The starting design is a 72-residue minibinder with three helices, which lays its second and third helices against a mostly helical surface of a DUF4276 family protein from Burkholderiaceae. All structures and outcomes described here are computed predictions that have not been tested by experiment.

Target sequence: MRKIAFFVEGRTELHFVARLLQEVATKDHMYMDLREIRGGGKSGKTARTVTTIDIKPQMGSERFYALIFDCGSDAQVKTRIAEEHSALTKDGYEVIVGIRDVRPDYENSQLAHLRKLLRYGIDKTLTPVMFILPTAEIEAWFLAEHTHFGRIDPSLTMPQIQQAIGCDPATDDMSTRLEPAVDLDKCYRLVGKAYKKSKARRTINALDMSLVYVQLVDKIPELNRLVLAIDTFLTPAGNGQAQMAAS

Starting binder sequence: DLSERERRTVEAIDEELEEAFERAREEGGEAGKQILKEALAKYVEEHDLSFDVLRAGRALLLAYLARLAAES

Predicted starting complex, target first:
Amino acid sequence: MRKIAFFVEGRTELHFVARLLQEVATKDHMYMDLREIRGGGKSGKTARTVTTIDIKPQMGSERFYALIFDCGSDAQVKTRIAEEHSALTKDGYEVIVGIRDVRPDYENSQLAHLRKLLRYGIDKTLTPVMFILPTAEIEAWFLAEHTHFGRIDPSLTMPQIQQAIGCDPATDDMSTRLEPAVDLDKCYRLVGKAYKKSKARRTINALDMSLVYVQLVDKIPELNRLVLAIDTFLTPAGNGQAQMAAS
Amino acid sequence: DLSERERRTVEAIDEELEEAFERAREEGGEAGKQILKEALAKYVEEHDLSFDVLRAGRALLLAYLARLAAES
Repeated sequence: MRKIAFFVEGRTELHFVARLLQEVATKDHMYMDLREIRGGGKSGKTARTVTTIDIKPQMGSERFYALIFDCGSDAQVKTRIAEEHSALTKDGYEVIVGIRDVRPDYENSQLAHLRKLLRYGIDKTLTPVMFILPTAEIEAWFLAEHTHFGRIDPSLTMPQIQQAIGCDPATDDMSTRLEPAVDLDKCYRLVGKAYKKSKARRTINALDMSLVYVQLVDKIPELNRLVLAIDTFLTPAGNGQAQMAAS
Repeated sequence: DLSERERRTVEAIDEELEEAFERAREEGGEAGKQILKEALAKYVEEHDLSFDVLRAGRALLLAYLARLAAES
């Protein structure tokens, strides 16, 4: 059974990754284990906990396993990877994927610098670790999937959205949005709804994942890196290097 | 583990991408890459495809992009 692990900063990223995996690995019979990690601070009295959020059962014989950790914050993504790295290597994980937003601690222009900082001190003899860094935050990806707005509410139109946030999600670069979660909320409020990070599942379930997988990857380099990592993991072991070289 | 119908669909995608590849070679550069990418995107928009077919189609696209880069 082939294993991949994801360490993501929050519940929004966890649900997005879970949905992406579920769509891409339809016939590959993937078992998904969704967990959160909390605690373990310097206080000594706050115990580190790992709590099951959800388990998505296989539809047949197990071939693939994905473990997804909600790390609780962007700062905790690398910390939790470091805590688990040796154990995951021993357990035969093929790749570890960290996902954290560039905002608020860094600007988009600092993406390459942030990636270098995150990789510093990662033991290269253990399971490979890579980082996906949504700019400015993952909600920019949800904005860029502009067809989803009609699935939130059929009365929500692209002209209304352009008027509310001053840009066109269908054509403009959503990575330039400083607060795309606020932008989503403004759009949803036009039809009496709201967006909150704690309830992002409605937005995630409204995404057209075919559009994400085929079209958005061409516009969003960090999404492309995530999709290529998943495709490589789902490829029989003999073919993975050829696909990586094509990117 | 593609069904027979899915395999025929992947073959149709390959034919579309092969035609697009010839146009991409003539165009060259980033514009050539865009011709290939748009061919797959258009096919996906016009058809209701399973994710197994989408994955195979994307693998074909990446192979054609690699060929284009090697010939430039």

On binder helix 3, Phe51 sits among target Glu23, Val24, Met209, Ser210 and Tyr213. Binder Leu54, Arg55 and Arg58 also meet that tyrosine, and the two arginines form salt bridges with target Asp28 and Asp231, respectively. On helix 2, Leu40 and Val44 cover target Val214, Ala41 and Glu45 meet target Gln215, and Lys37 rests on target Asp218. Binder Glu6 and Asp52 both pair with Lys27 in a target loop. All mutations are in the binder, and each trial is built on and compared with the reference, the best design up to that point.

Trial 1, Leu40→Ile + Leu54→Ile, ranks lower than the starting design. The leucines lie against target Val214 and against target Ser210 and Tyr213, respectively. Isoleucine is similarly hydrophobic but branches closer to the backbone, which may spoil the fit at either site. The variant has no reliable pose, so its own contacts are unknown.

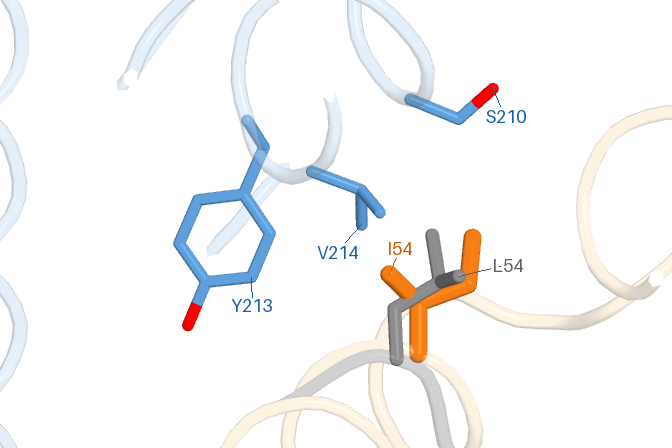
Leu54→Ile beside target Ser210, Tyr213 and Val214, with the old side chain in gray, the new one in orange and target residues in blue. Each close-up shows one of several predicted models, with close polar atoms joined by dashes; only those that persist from model to model count as bonds in the text.

Trial 2, Leu40→Ile + Phe51→Leu + Asp52→Asn + Leu54→Met, is strongly disfavored by the calculation. It removes the aromatic ring that spans target Val24 and Tyr213, along with a charge facing target Lys27, and reshapes two hydrophobic contacts. Leucine may fill the ring's space poorly, but the complex is too uncertain to show this.

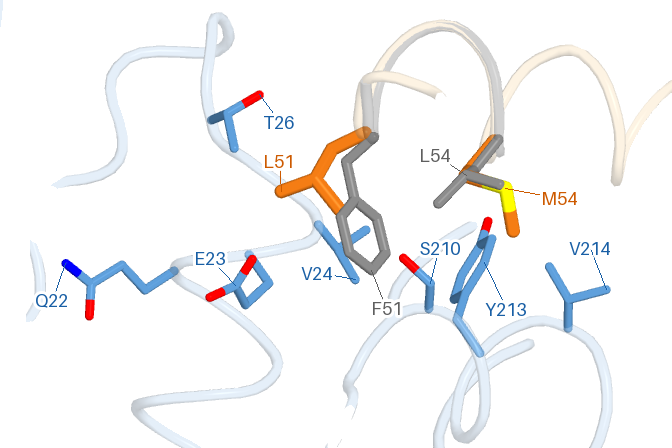
Phe51→Leu + Leu54→Met, overlaid on the reference pose near target Glu23, Val24, Ser210 and Tyr213.

In trial 3, Leu62→Phe + Ala63→Ser sends computed binding sharply down. Binder Leu62 only grazes target Leu228 and Ala246, and Ala63 has no lasting partner, so the contacts explain little. A bulkier ring or serine's lower helix propensity could disturb helix 3; no dependable binding mode emerges.

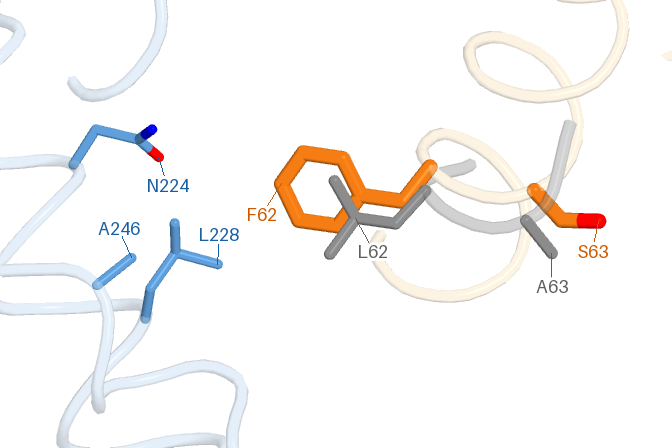
Leu62→Phe + Ala63→Ser near target Asn224, Leu228 and Ala246.

Trial 4, Arg55→His + Ala66→Glu, is predicted to bind much more weakly. Binder Arg55 runs along target Val24, Tyr213 and Leu234 and ends in a salt bridge with target Asp28, whereas Ala66 makes no steady contact. Histidine, shorter and mostly neutral, probably cannot supply both the packing and the charge, although the variant cannot be placed with confidence.

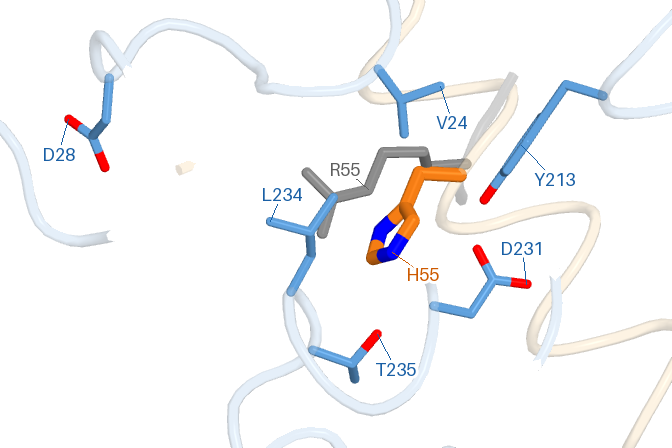
Arg55→His among target Val24, Asp28, Tyr213 and Leu234.

Trial 5 combines Ala41→Ser + Glu45→Ala + Phe51→Leu + Arg55→Lys and ranks far lower. Both residues facing target Gln215 change, the ring at position 51 is lost, and the pose becomes uncertain. Lysine keeps a positive charge for target Asp28 but lacks arginine's broad hydrogen-bonding group. Any of these changes could contribute.

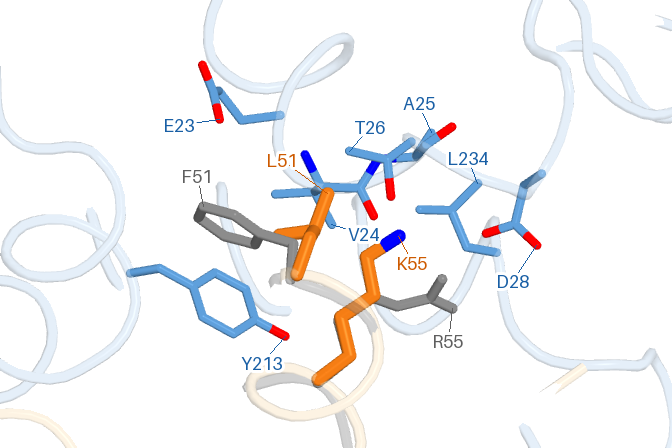
Phe51→Leu + Arg55→Lys, overlaid on the reference pose near target Val24, Asp28, Tyr213 and Leu234.

With Asp1→Asn + Arg55→Met in trial 6, computed binding falls steeply. Binder Asp1 only brushes target Lys27, making position 55 the likelier cause. Methionine offers a long nonpolar chain but cannot form the salt bridge with target Asp28. This suggests that packing alone is insufficient there, though no trustworthy pose is available to check.

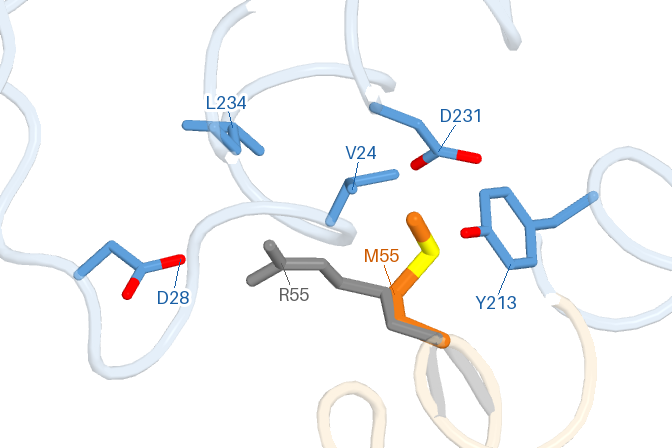
Arg55→Met, overlaid on the reference pose near target Val24, Asp28, Tyr213 and Leu234.

Trial 7, Glu45→Asp + Ser72→Gln, ranks about level with the reference and is not retained. The shorter acid still hydrogen-bonds to target Gln215, and position 72 has no steady contact before or after. Binder Arg55 gains a hydrogen bond to the backbone of target Leu234, with no evident net benefit.

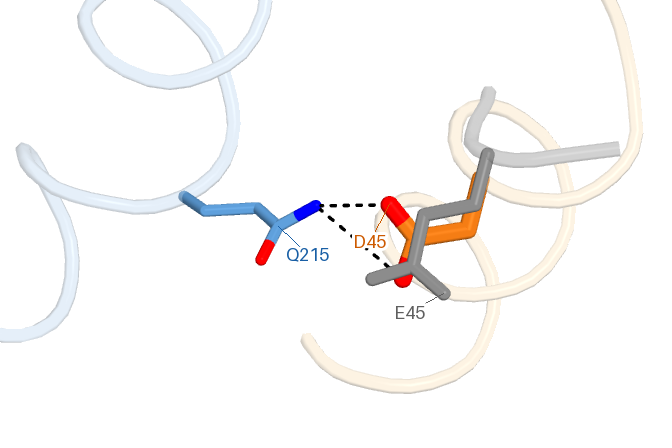
Glu45→Asp beside target Gln215.

Trial 8, Lys37→Arg + Asp52→Ala, is favored by the calculation and becomes the reference. Arg37 rests on target Asp218 as the lysine does, and Ala52 stays against target Lys27 without the salt bridge, which therefore appears dispensable. Binder Arg58 trades its salt bridge with target Asp231 for one with target Asp218. Alanine's strong helix preference may help, but neither mutation is tested alone.

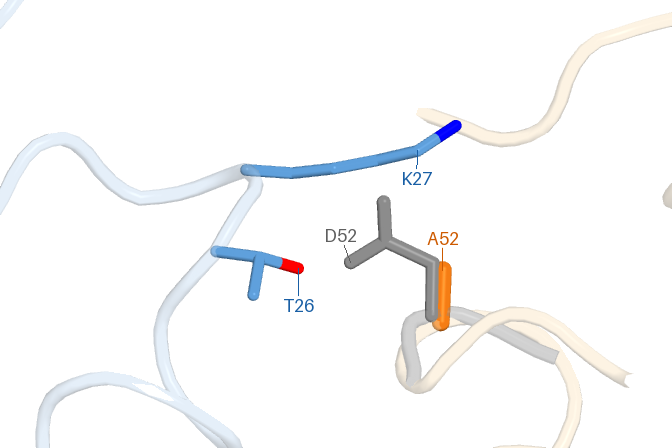
Asp52→Ala beside target Thr26 and Lys27.

Trial 9, Glu6→Lys + Ala52→Gln + Arg55→Ala + Arg58→Pro, ranks far below the new reference. It reverses the charge facing target Lys27, enlarges another neighbor of that lysine and removes both arginines that meet target Tyr213. Proline is also likely to distort helix 3. These several plausible harms cannot be separated, and the binder finds no well-defined position.

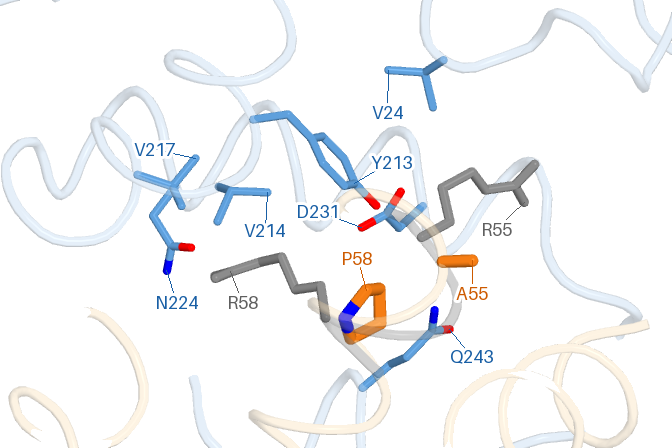
Arg55→Ala + Arg58→Pro, overlaid on the reference pose near target Val24, Tyr213, Val217 and Asn224.

In trial 10, Leu54→Ile + Arg58→Gln gives much weaker predicted binding. In the reference, Leu54 touches target Ser210 and Tyr213, while Arg58 lies along target Tyr213 and Val217, hydrogen-bonds to target Asn224 and pairs with target Asp218. Glutamine's shorter reach and lack of charge may account for the loss, although the variant's placement is unresolved.

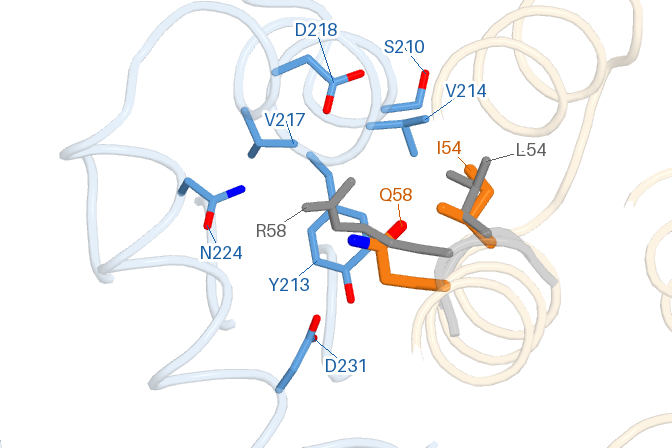
Leu54→Ile + Arg58→Gln near target Ser210, Tyr213, Val217, Asp218 and Asn224.

Computed binding goes up with Thr9→Ser + Glu18→Arg in trial 11, and both mutations are carried forward. These positions lie on helix 1 and make no persistent contact with the target in either design. The contacts do not explain the gain, which could reflect an indirect effect on the binder's fold or overall charge.

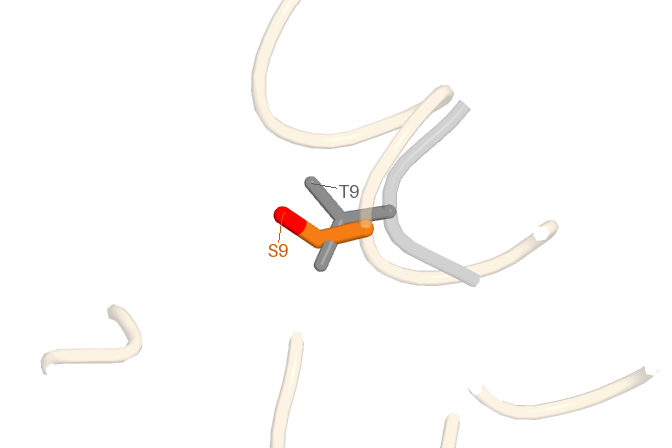
Thr9→Ser, with no target residue close enough to be drawn.

Trial 12, Asp1→Gln + Glu45→Leu + Ala52→Asn + Leu54→Trp, is heavily disfavored. Binder Leu54 fits against target Ser210, Tyr213 and Val214, where tryptophan may be too large. Leucine at position 45 cannot keep the side-chain hydrogen bond to target Gln215, and the other two mutations alter neighbors of target Lys27. No credible pose distinguishes among these effects.

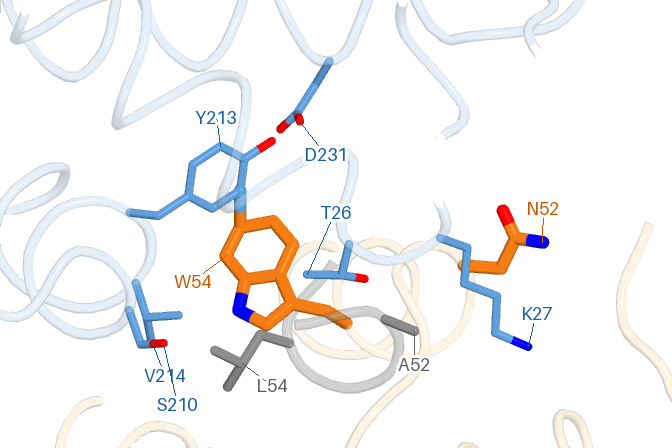
Ala52→Asn + Leu54→Trp near target Lys27, Ser210, Tyr213 and Val214.

Trial 13, Ser3→Gln + Glu6→Lys, is predicted to bind far more weakly. Binder Ser3 is marginal to the interface, but Glu6 forms a salt bridge with target Lys27. Replacing that attraction with two facing positive charges is the simplest explanation, though the new arrangement is not reliably modelled.

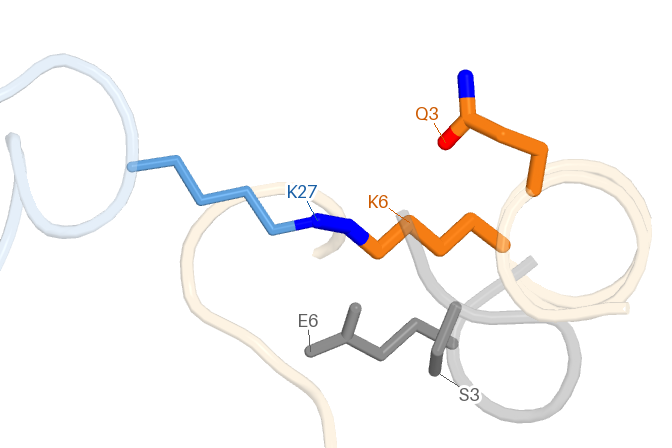
Ser3→Gln + Glu6→Lys beside target Lys27.

Trial 14, Ser3→Thr + Glu45→Pro + Leu54→Ile + Ala63→Arg, ranks higher and replaces the reference. Pro45 gives up the hydrogen bond to target Gln215 for a nonpolar contact with target Leu211, while the backbone of binder Ala41 now bonds to that glutamine. Ile54 keeps only target Tyr213 as a partner, and Thr3 and Arg63 make little or no contact. Binder Arg55 gains a hydrogen bond to the backbone of target Ala25, whereas Arg37 loses a salt bridge with target Asp218 and Arg58 leaves target Val217. The gain may come from a small resettling of the interface. Since Leu54→Ile also appears in trials 1 and 10, it is evidently tolerated here but not shown to help by itself.

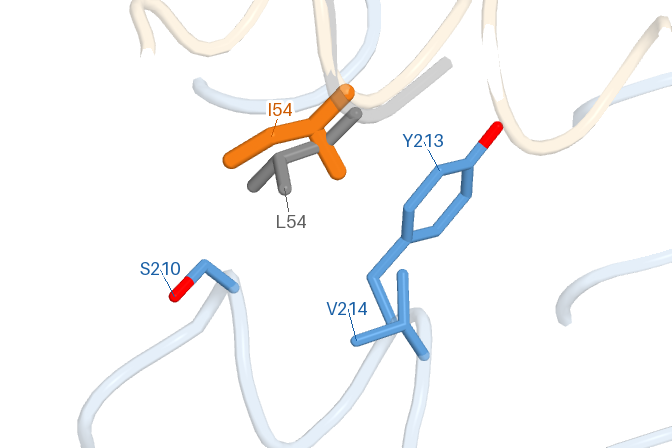
Leu54→Ile beside target Ser210, Tyr213 and Val214.

In trial 15, Arg37→Asn + Ala52→Gly lowers computed binding greatly. Asn37 still touches target Asp218 but offers no complementary charge. Gly52 loses the contact with target Lys27, and binder Arg55 no longer bonds to the backbone of target Ala25. Glycine's flexibility may loosen helix 3, although either mutation could be responsible.

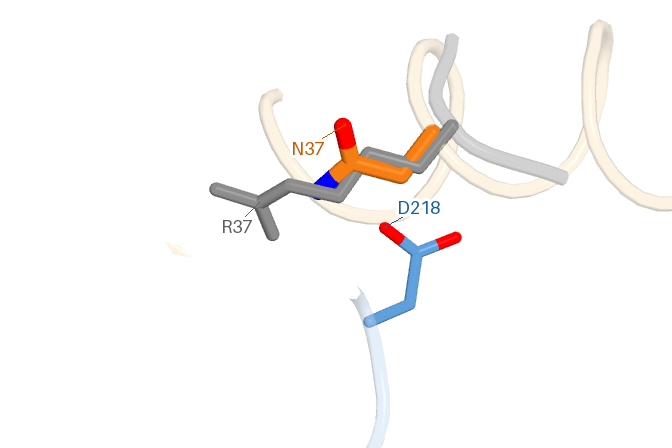
Arg37→Asn beside target Asp218.

Trial 16, Asp1→Glu + Glu6→Arg + Ala41→Ser + Arg58→Leu, is strongly disfavored by the calculation. A positive charge again replaces the acid facing target Lys27, and leucine cannot reproduce the polar bonds from Arg58 to target Asn224 and Asp231. Both are plausible causes, but without a settled pose the changes at binder positions 1 and 41 cannot be excluded.

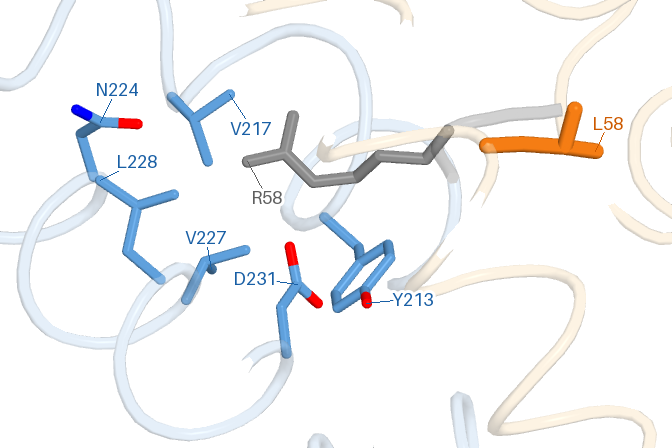
Arg58→Leu among target Tyr213, Asn224, Val227 and Asp231.

Trial 17, Ile54→Leu + Arg58→Lys, ranks much lower. Leu54 regains contact with target Ser210. Lys58 lies against target Tyr213 and bonds to its backbone, but lacks arginine's contacts with target Asn224, Val227 and Asp231. Elsewhere, binder Pro45 leaves target Leu211, and Arg55 gains contact with target Tyr213 while losing its bond to target Ala25. Because Leu54 serves in earlier references, the lysine is the likelier cause, suggesting that charge alone is not enough at position 58.

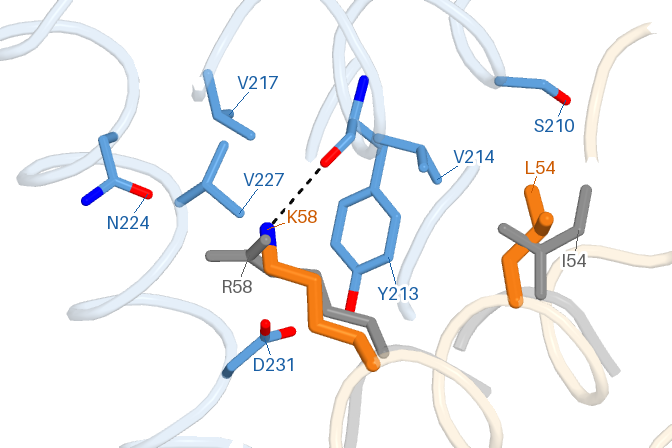
Ile54→Leu + Arg58→Lys near target Ser210, Tyr213, Asn224, Val227 and Asp231.

The best design overall is that of trial 14, which ranks far above the start and has a confidently predicted interface. It carries Ser3→Thr + Thr9→Ser + Glu18→Arg + Lys37→Arg + Glu45→Pro + Asp52→Ala + Leu54→Ile + Ala63→Arg.

Final binder sequence: DLTERERRSVEAIDEELREAFERAREEGGEAGKQILREALAKYVPEHDLSFAVIRAGRALLLRYLARLAAES

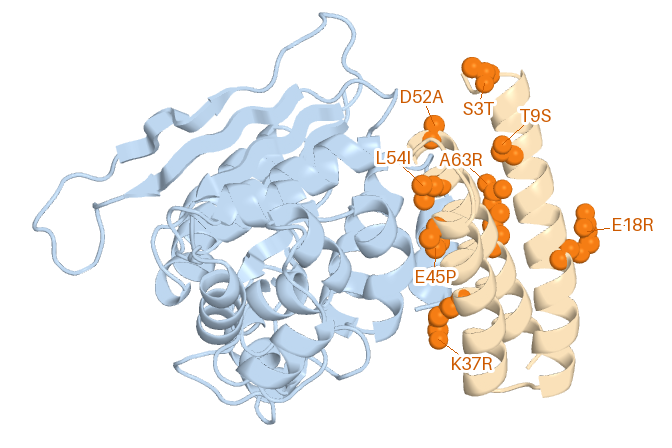
The final complex, with the target in pale blue, the binder in pale orange and side chains that differ from the start as orange spheres.

Against this target, the predictions favor a helix that presents Phe51, Arg55 and Arg58. The phenylalanine covers the patch around target Val24 and Tyr213, while each arginine combines nonpolar packing with polar bonds: Arg55 to target Asp28 and nearby backbone, and Arg58 to target Asn224 and Asp231. Every variant that replaces one of these three ranks far lower, though always with other mutations present. Around them, the favored designs have leucine or isoleucine at position 54, alanine at 52, and Leu62 against target Leu228.

On helix 2, the predictions favor aliphatic residues at 40 and 44 over target Val214, alanine at 41 beside target Gln215 and arginine at 37 near target Asp218. Position 45 accepts either an acid that bonds to target Gln215 or a proline against target Leu211. On helix 1, an acid at position 6 complements target Lys27. The changes they argue against are a positive charge at position 6, shorter or uncharged substitutes for Arg55 and Arg58, loss of the ring at 51 and, less certainly, glycine at 52 or bulky aromatics at 54 and 62.